Nanobody mutations against an IrrE N-terminal-like domain-containing protein

Target, an IrrE N-terminal-like domain-containing protein from Pseudomonadaceae: MTTPNEANHYDMRGHRVPAMSPSEIDFIAGRICKIFKLSRQSFSVQKIGTFINDLEENGIFIDCIDNDEWMMEDIARAMVDPQKGFIYMPEWMYEKLNRSDPEAVRIFLHELGHIFLCHRAMLHFSDTKGVLEEDSEWQADEFADSIIRKLKLRAPGAQLELKYF

Starting nanobody: EVQLVESGGGLVQTGDSLRLSCAASGSNAPTAPPAWFRQAPGKQRELVARVFKNVPPVYADFAKVRFTISRDTAKQTVYLQMSSLRPEDTAVYYCAVFRKSGEYWGQGTQVTVSS

Co-folded model of the target and the binder:
Amino acid sequence: MTTPNEANHYDMRGHRVPAMSPSEIDFIAGRICKIFKLSRQSFSVQKIGTFINDLEENGIFIDCIDNDEWMMEDIARAMVDPQKGFIYMPEWMYEKLNRSDPEAVRIFLHELGHIFLCHRAMLHFSDTKGVLEEDSEWQADEFADSIIRKLKLRAPGAQLELKYF
Amino acid sequence: EVQLVESGGGLVQTGDSLRLSCAASGSNAPTAPPAWFRQAPGKQRELVARVFKNVPPVYADFAKVRFTISRDTAKQTVYLQMSSLRPEDTAVYYCAVFRKSGEYWGQGTQVTVSS
């Protein structure tokens, strides 16, 4: 993964947006956690539905797409229209989210990052060259990871670590 | 059903200010506040600003410094205060509410900024 200190040669994954430092993103993530009174339990099987309902009261919706209608299976596991506040995901992803699967939770938080950081809808992947902190996809990742760190949520792949010896 | 009526548009000079209003009404009164969008000639409709119940407003990049969204909950009205207007701000400005049941848009109000 390209480091933030590499020269101006950085291939954007998302839209180029005004730069945000990790500390700026962490501040926003912290504000969101406080406003929604989020804790580790907010993402449990028992409570995730309550958080989703709180989001709906704020005009943020998950639109669950039938598995056979999801044409992006090998390309994307979720999508977002950040301007309208809709997160789109196939039924199988939504089911994982409701079971508190760590990867599904991270993907969900990533899409929320696009909404709360006011990004544009992702329609293409060949944008102007920029720096890491101007990348909307990096910013959404940092938003998700900031919340995961603050609430000590299970990280993707962390639930299984086999000891060989 | 939600009805949205924008007002406050007009022809102004570069550097001027305008305040747009979006009044919401209808049966089963809406709970989510309206957002502001704009559409310049030949361009796609784009978000300008969005207000949430408890979260600070979010702004598009072009609006972060020069525009302020606010609401009067008692009047069910959302405002967009635009300052330091530029010719590139010329557009039809729409307010909108989004629900799972559908999207609701106002008729739009024209803002024209001359140099």
């Amino acid at each position: 993964m390209t480091t933030p200190n590499e020269a101006n040669h950085y291939d954007m994954r998302g839209h180029r947006v005004p730069a945000m430092s990790p500390s700026e993103i962490d501040f926003i993530a912290g504000r969101i956690c406080k406003i929604f009174k989020l804790s580790r339990q907010s993402f449990s099987v028992q409570k995730i539905g309550t958080f989703i309902n709180d989001l709906e009261e704020n005009g943020i919706f998950i639109d669950c797409i039938d598995n056979d209608e999801w044409m992006m299976e090998d390309i994307a596991r979720a999508m977002v229209d950040p301007q309208k506040g809709f997160i789109y995901m196939p039924e199988w992803m939504y089911e994982k989210l409701n079971r508190s699967d760590p990867e599904a939770v991270r993907i969900f938080l990533h899409e929320l990052g696009h909404i709360f950081l006011c990004h544009r809808a992702m329609l293409h992947f060949s944008d102007t060259k920029g720096v890491l902190e101007e990348d909307s996809e990096w910013q959404a990742d940092e938003f998700a990871d900031s919340i995961i760190r603050k609430l000590k949520l299970r990280a993707p792949g962390a639930q299984l670590e086999l000891k060989y010896f | 059903e939600v009805q949205l009526v924008e007002s406050g548009g007009g022809l102004v000079q570069t550097g001027d200010s305008l305040r747009l209003s979006c009044a919401a009404s209808g049966s089963n009164a809406p709970t989510a506040p309206p957002a502001w969008f704009r559409q310049a000639p030949g361009k796609q409709r784009e978000l300008v600003a969005r207000v949430f119940k408890n979260v600070p407003p979010v702004y598009a990049d072009f609006a972060k410094v020069r525009f302020t969204i606010s609401r009067d909950t008692a009047k069910q009205t959302v405002y967009l205060q635009m300052s330091s207007l530029r010719p590139e701000d010329t557009a039809v400005y729409y307010c909108a509410v989004f629900r799972k049941s559908g999207e609701y848009w106002g008729q739009g109000t024209q803002v024209t900024v001359s140099s």

Every structure and every effect on binding described here is computed, not measured.

1. What does R50A/F98W do to the starting design, the first incumbent? Binder Arg50, in CDR2, hydrogen-bonds to the backbone of target Gly59, Gln83 and Lys84, while binder Phe98, in CDR3, rests against that same lysine. Prediction: The modelled interface deteriorates sharply, and no reliable binding pose emerges. Alanine cannot make arginine's side-chain hydrogen bonds and tryptophan needs more room than phenylalanine, so either mutation could be responsible.

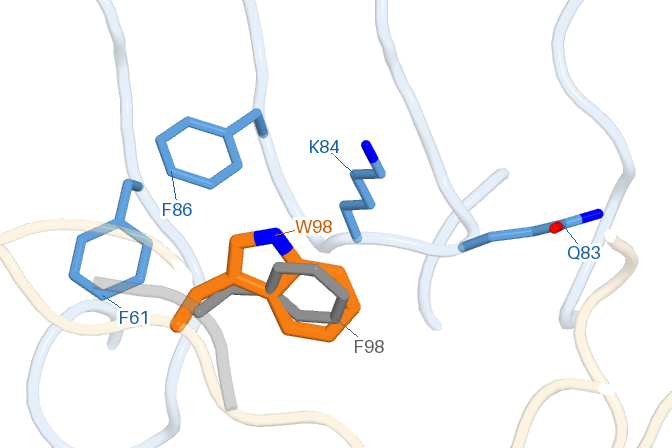
F98W is overlaid on the earlier pose near target Phe61, Lys84 and Phe86, with the old side chain gray, the new one orange and target residues blue. In every panel, a dashed line is a polar contact in that particular model; the discussion ignores those that don't recur across predictions.

2. How does R50Q/V58L fare? Alongside the backbone-binding Arg50, it changes CDR2 Val58, which lies against target Phe116 and Cys118. Prediction: The pair is strongly disfavored by the calculation, leaving the binder's placement uncertain. Glutamine can donate hydrogen bonds but may be too short to replace arginine, and the larger leucine could also interfere.

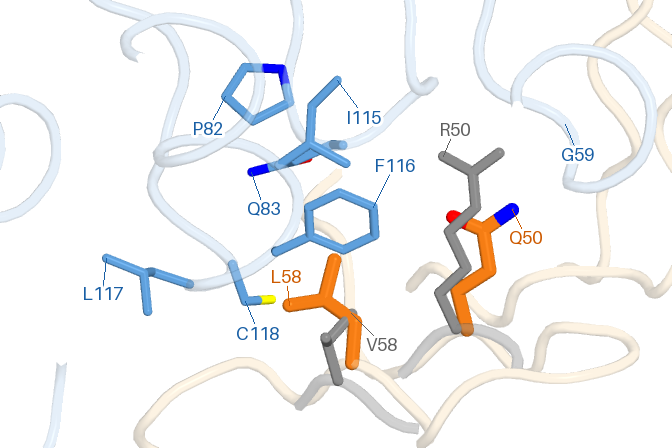
R50Q/V58L is overlaid on the earlier pose near target Gly59, Gln83, Phe116 and Cys118.

3. What follows from A32T/F98Y? Binder Ala32, in CDR1, grazes target Gly59, and binder Phe98 contacts target Lys84. Prediction: This variant is expected to hurt greatly. Both side chains gain bulk and a hydroxyl group, which can be costly to bury, but without a trustworthy pose the cause remains open.

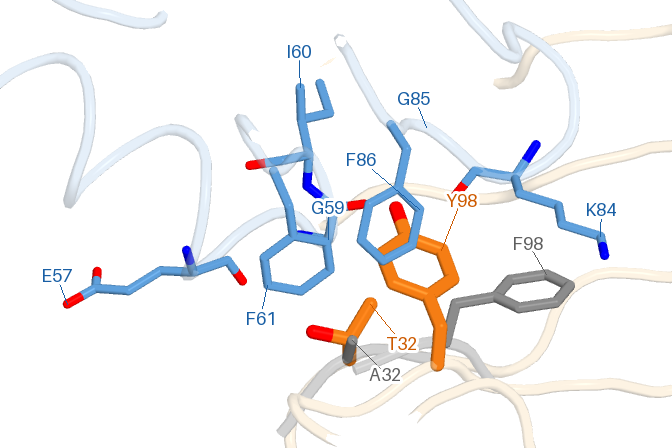
A32T/F98Y is overlaid on the earlier pose near target Gly59, Phe61, Lys84 and Phe86.

4. What is the effect of R50Y/V55I? Binder Arg50 bonds to the target backbone, and CDR2 Val55 sits on a hydrophobic patch formed by target Ile35, Phe36 and Phe116. Prediction: The calculation heavily disfavors the pair and settles on no clear pose. Isoleucine is only slightly larger than valine, so the likelier cause is trading arginine's flexible, charged hydrogen-bond donor for a rigid ring.

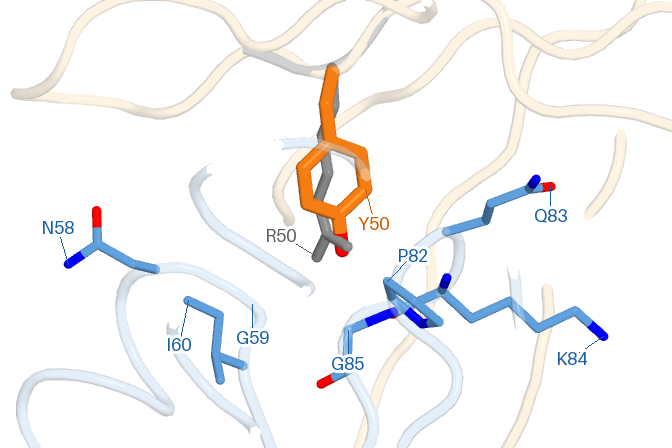
R50Y is overlaid on the earlier pose near target Gly59, Gln83 and Lys84.

5. What happens with F52G/V58D? In CDR2, Phe52 contacts target Asn58, Ile60 and Phe116, while binder Val58 meets target Phe116 and Cys118. Prediction: The modelled interface deteriorates severely, and new contacts cannot be assigned. Removing a ring and introducing a charge probably both suit this largely nonpolar surface poorly.

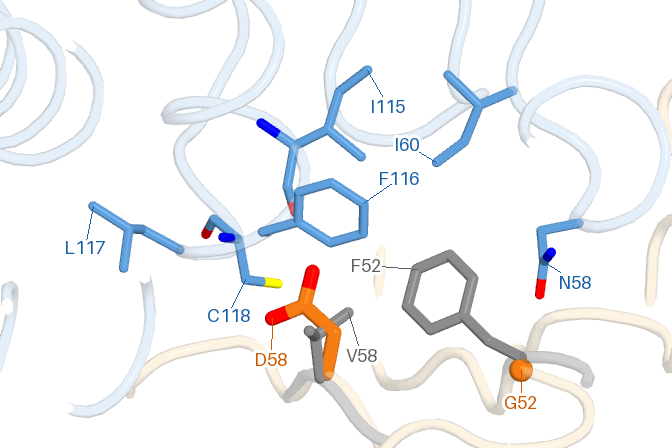
F52G/V58D is overlaid on the earlier pose near target Asn58, Ile60, Phe116 and Cys118.

6. How does V55I/Y59K compare with the incumbent? Binder Val55 touches target Ile35, Phe36 and Phe116, whereas CDR2 Tyr59 only brushes target Cys118. Prediction: The result is essentially neutral, and the incumbent stays. Binder Ile55 keeps target Ile35 and Phe36 but loses Phe116, and binder Lys59 remains peripheral. Framework Leu47 also loses its backbone hydrogen bond to target Gln83. V55I appears tolerable, which points to R50Y as the problem in variant 4.

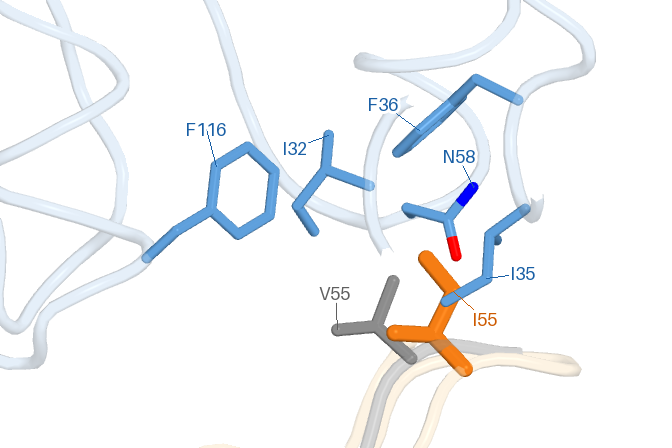
V55I is shown with target Ile35, Phe36 and Phe116.

7. What does V55M/F98L do? Binder Val55 occupies the hydrophobic patch around target Ile35, and binder Phe98 leans on target Lys84. Prediction: These mutations are expected to hurt badly, and no dependable pose results. Both replacements are nonpolar, suggesting that shape matters as well as hydrophobicity at one or both positions.

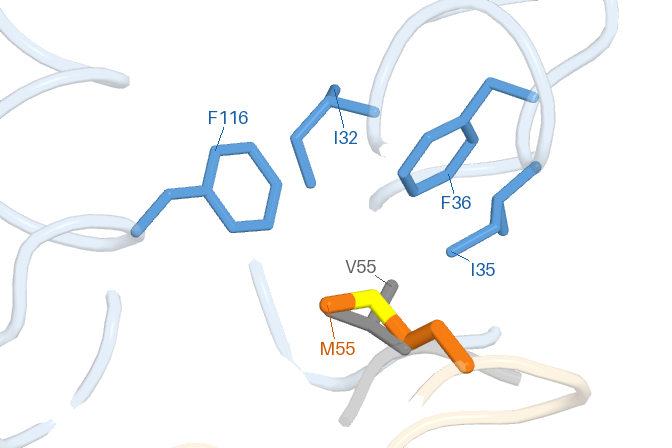
V55M is shown with target Ile32, Ile35, Phe36 and Phe116.

8. How is R50Y/R99K judged? Binder Arg50 supplies hydrogen bonds to the target backbone, while CDR3 Arg99 only skims target Phe61 and Phe86. Prediction: It is strongly disfavored by the calculation, with the docking unresolved. R99K preserves the charge at a marginal contact, so suspicion again falls on R50Y.

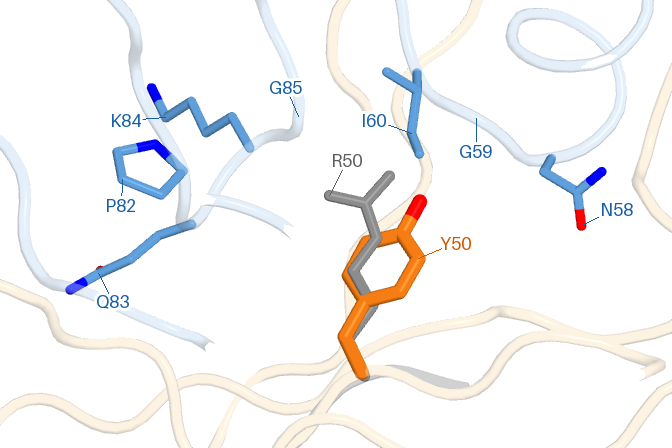
R50Y is overlaid on the earlier pose beside target Gly59 and Pro82 through Gly85.

9. What comes of Y59H/F98P? Binder Tyr59 hardly reaches target Cys118, and binder Phe98 lies against target Lys84. Prediction: The modelled interface deteriorates greatly and has no well-defined arrangement. Proline removes the aromatic surface and restricts the CDR3 backbone, making it the more plausible cause, although its effect is not isolated.

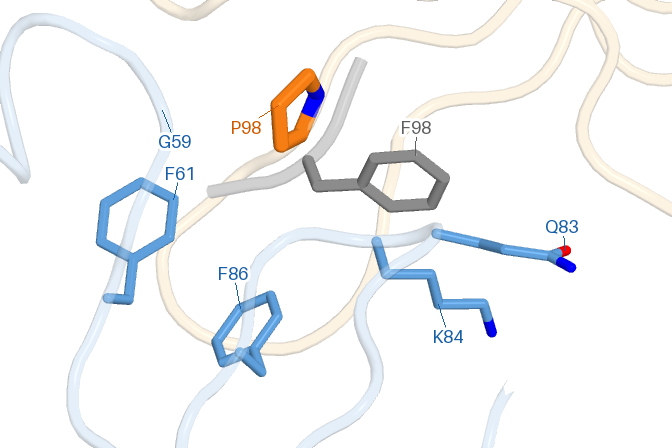
F98P is overlaid on the earlier pose near target Phe61, Lys84 and Phe86.

10. How does V55Y/V58W perform? Both binder valines touch target Phe116, with the first also meeting target Ile35 and Phe36, and the second Cys118. Prediction: The pair is expected to hurt severely, and the binder cannot be placed with confidence. Large rings may not fit where compact valines sit close to the target.

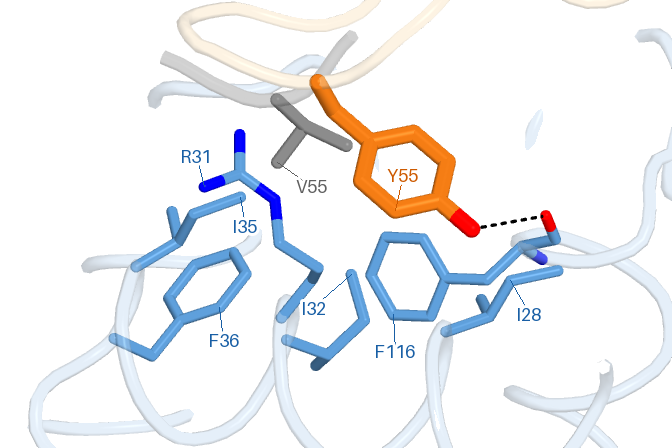
V55Y is shown with target Ile32, Ile35, Phe36 and Phe116.

11. What results from R50E/N54L? Binder Arg50 bonds to the target backbone, and CDR2 Asn54 lightly touches target Ile35 and Asn58. Prediction: The calculation disfavors this variant by a wide margin and yields no credible pose. A charged glutamate side chain cannot donate hydrogen bonds to backbone carbonyls and may repel them, though a cost from N54L cannot be excluded.

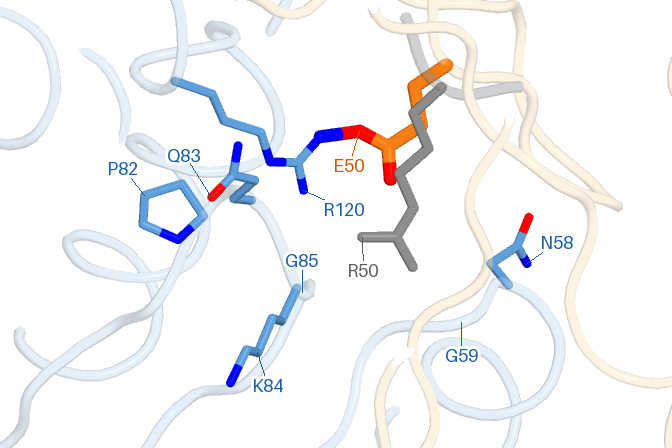
R50E is shown with target Gly59, Gln83 and Lys84.

12. Where does K53R/F98W stand? CDR2 Lys53 makes a backbone hydrogen bond to target Asn58, and binder Phe98 contacts target Lys84. Prediction: The modelled interface deteriorates steeply, leaving no reliable contacts to inspect. Arginine keeps the charge and could keep a backbone bond, so the bulky tryptophan, shared with variant 1, is the stronger suspect.

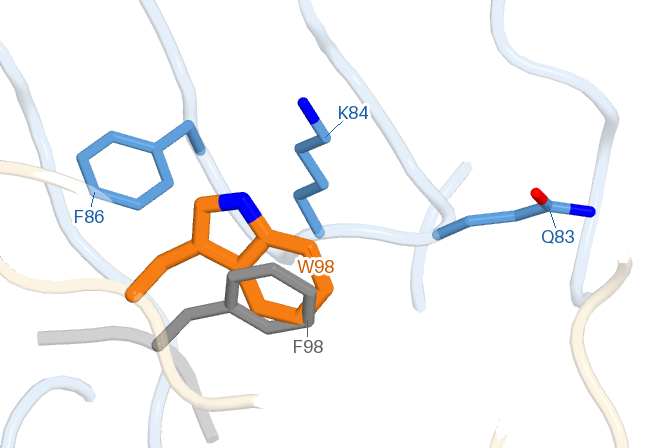
F98W is shown with target Gln83, Lys84 and Phe86.

13. What happens with F52I/R99G? Binder Phe52 rests on target Asn58, Ile60 and Phe116, while binder Arg99 grazes target Phe61 and Phe86. Prediction: The modelled interface improves, and this variant becomes the incumbent. Binder Ile52 keeps target Asn58 and Phe116 and exchanges Ile60 for Phe36, while binder Gly99 remains marginal. Binder Lys53 now lies against target Ile35 and Phe36 and forms a salt bridge with target Asp54. In return, target Lys84 loses its hydrogen bond from binder Arg50 and its packing with CDR3 Glu103, and binder Val55 leaves target Phe36. The smaller isoleucine may let CDR2 settle more favorably, but glycine could also contribute by relaxing CDR3.

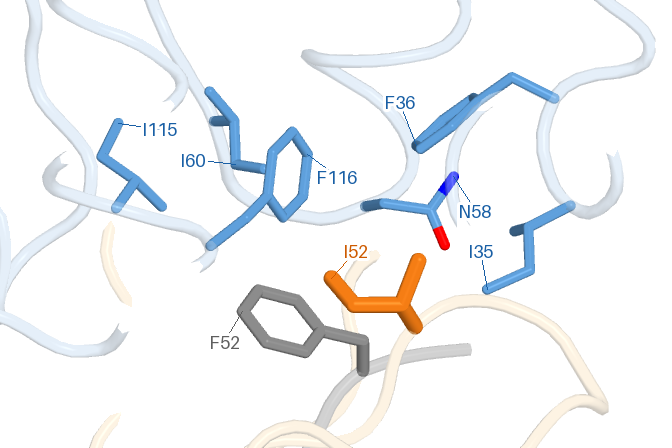
F52I is shown with target Phe36, Asn58, Ile60 and Phe116.

14. What does F98L/G99R do to the new incumbent? Here binder Phe98 contacts target Lys84 and Phe86, and binder Gly99 just reaches target Phe61 and Phe86. Prediction: The pair is expected to hurt greatly, gives no convincing pose and is dropped. Restoring Arg99 may undo part of the previous gain, but the starting design accommodates that arginine. Losing the Phe98 ring, as in variant 7, seems the better explanation.

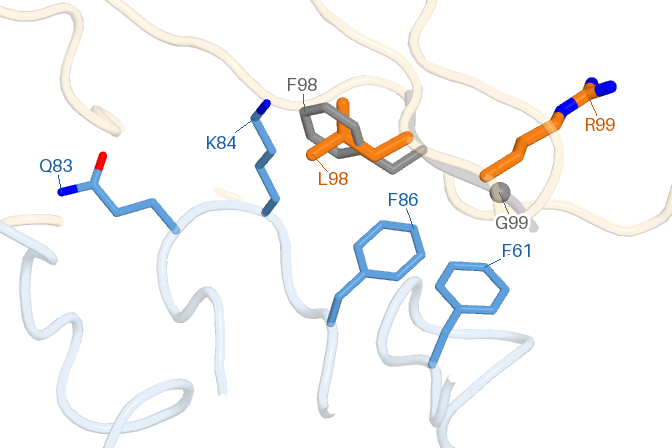
F98L/G99R is shown with target Phe61, Lys84 and Phe86.

15. How does A32S/P56L fare? In the incumbent, binder Ala32 sits against target Asn58, and CDR2 Pro56 only brushes target Arg31. Prediction: The pair is strongly favored by the calculation and is carried forward. Binder Ser32 keeps the contact with target Asn58, while binder Leu56 nestles against target Ile32 and Ile35. Fuller coverage of this hydrophobic helix face plausibly explains the gain, although neither mutation is tested alone.

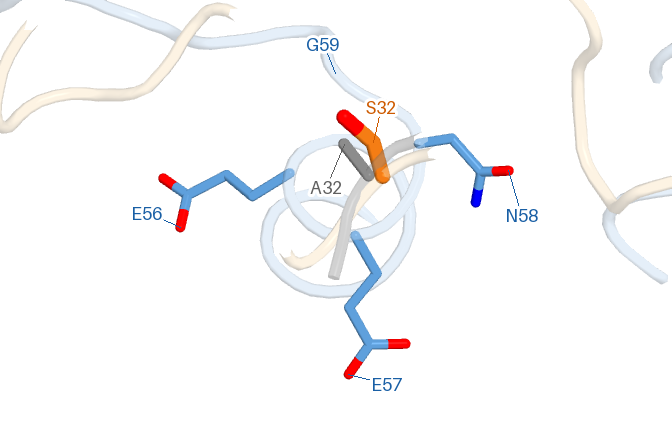
A32S is shown with target Glu56, Glu57, Asn58 and Gly59.

The best design overall is variant 15, which carries A32S/F52I/P56L/R99G, has a confidently modelled interface and is predicted to be far better than the start: EVQLVESGGGLVQTGDSLRLSCAASGSNAPTSPPAWFRQAPGKQRELVARVIKNVLPVYADFAKVRFTISRDTAKQTVYLQMSSLRPEDTAVYYCAVFGKSGEYWGQGTQVTVSS

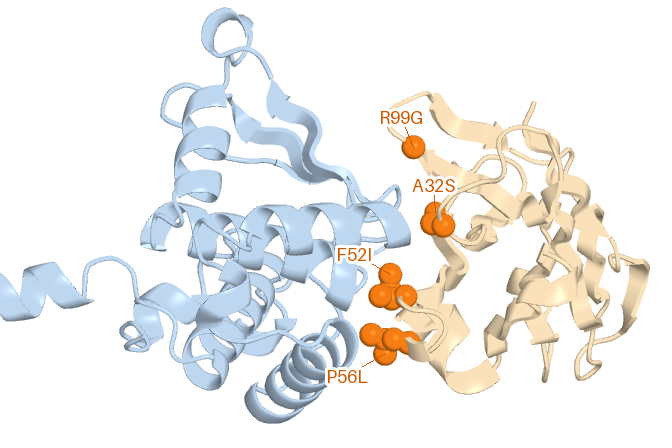
The final complex is shown with the target pale blue, the binder pale orange and the side chains that differ from the start as orange spheres.

On this target, the predictions favor medium-sized aliphatic side chains in CDR2. Binder Ile52, Val55 and Leu56 together cover target Ile32, Ile35, Phe36 and Phe116, and binder Val58 meets target Cys118. Small residues at binder positions 32 and 99 accompany the gains, though mutations always come in pairs, so individual preferences are inferences.

Around that patch, the predictions favor keeping long, charged binder side chains: Arg50 for hydrogen bonds to the backbone of target Gly59 and Gln83, and Lys53, Lys100 and Glu103 for salt bridges to target Asp54, Glu56 and Lys84, respectively. They also favor binder Phe98 against target Lys84. The framework adds contacts that no mutation probes directly, with Phe37 and Leu47 on target Gln83 and Asp61 on target Pro18.

The calculations argue most consistently against replacing binder Arg50 or Phe98, since every variant that does so is strongly disfavored. They also discourage pairing large aromatics at binder positions 55 and 58, or glycine at 52 with aspartate at 58.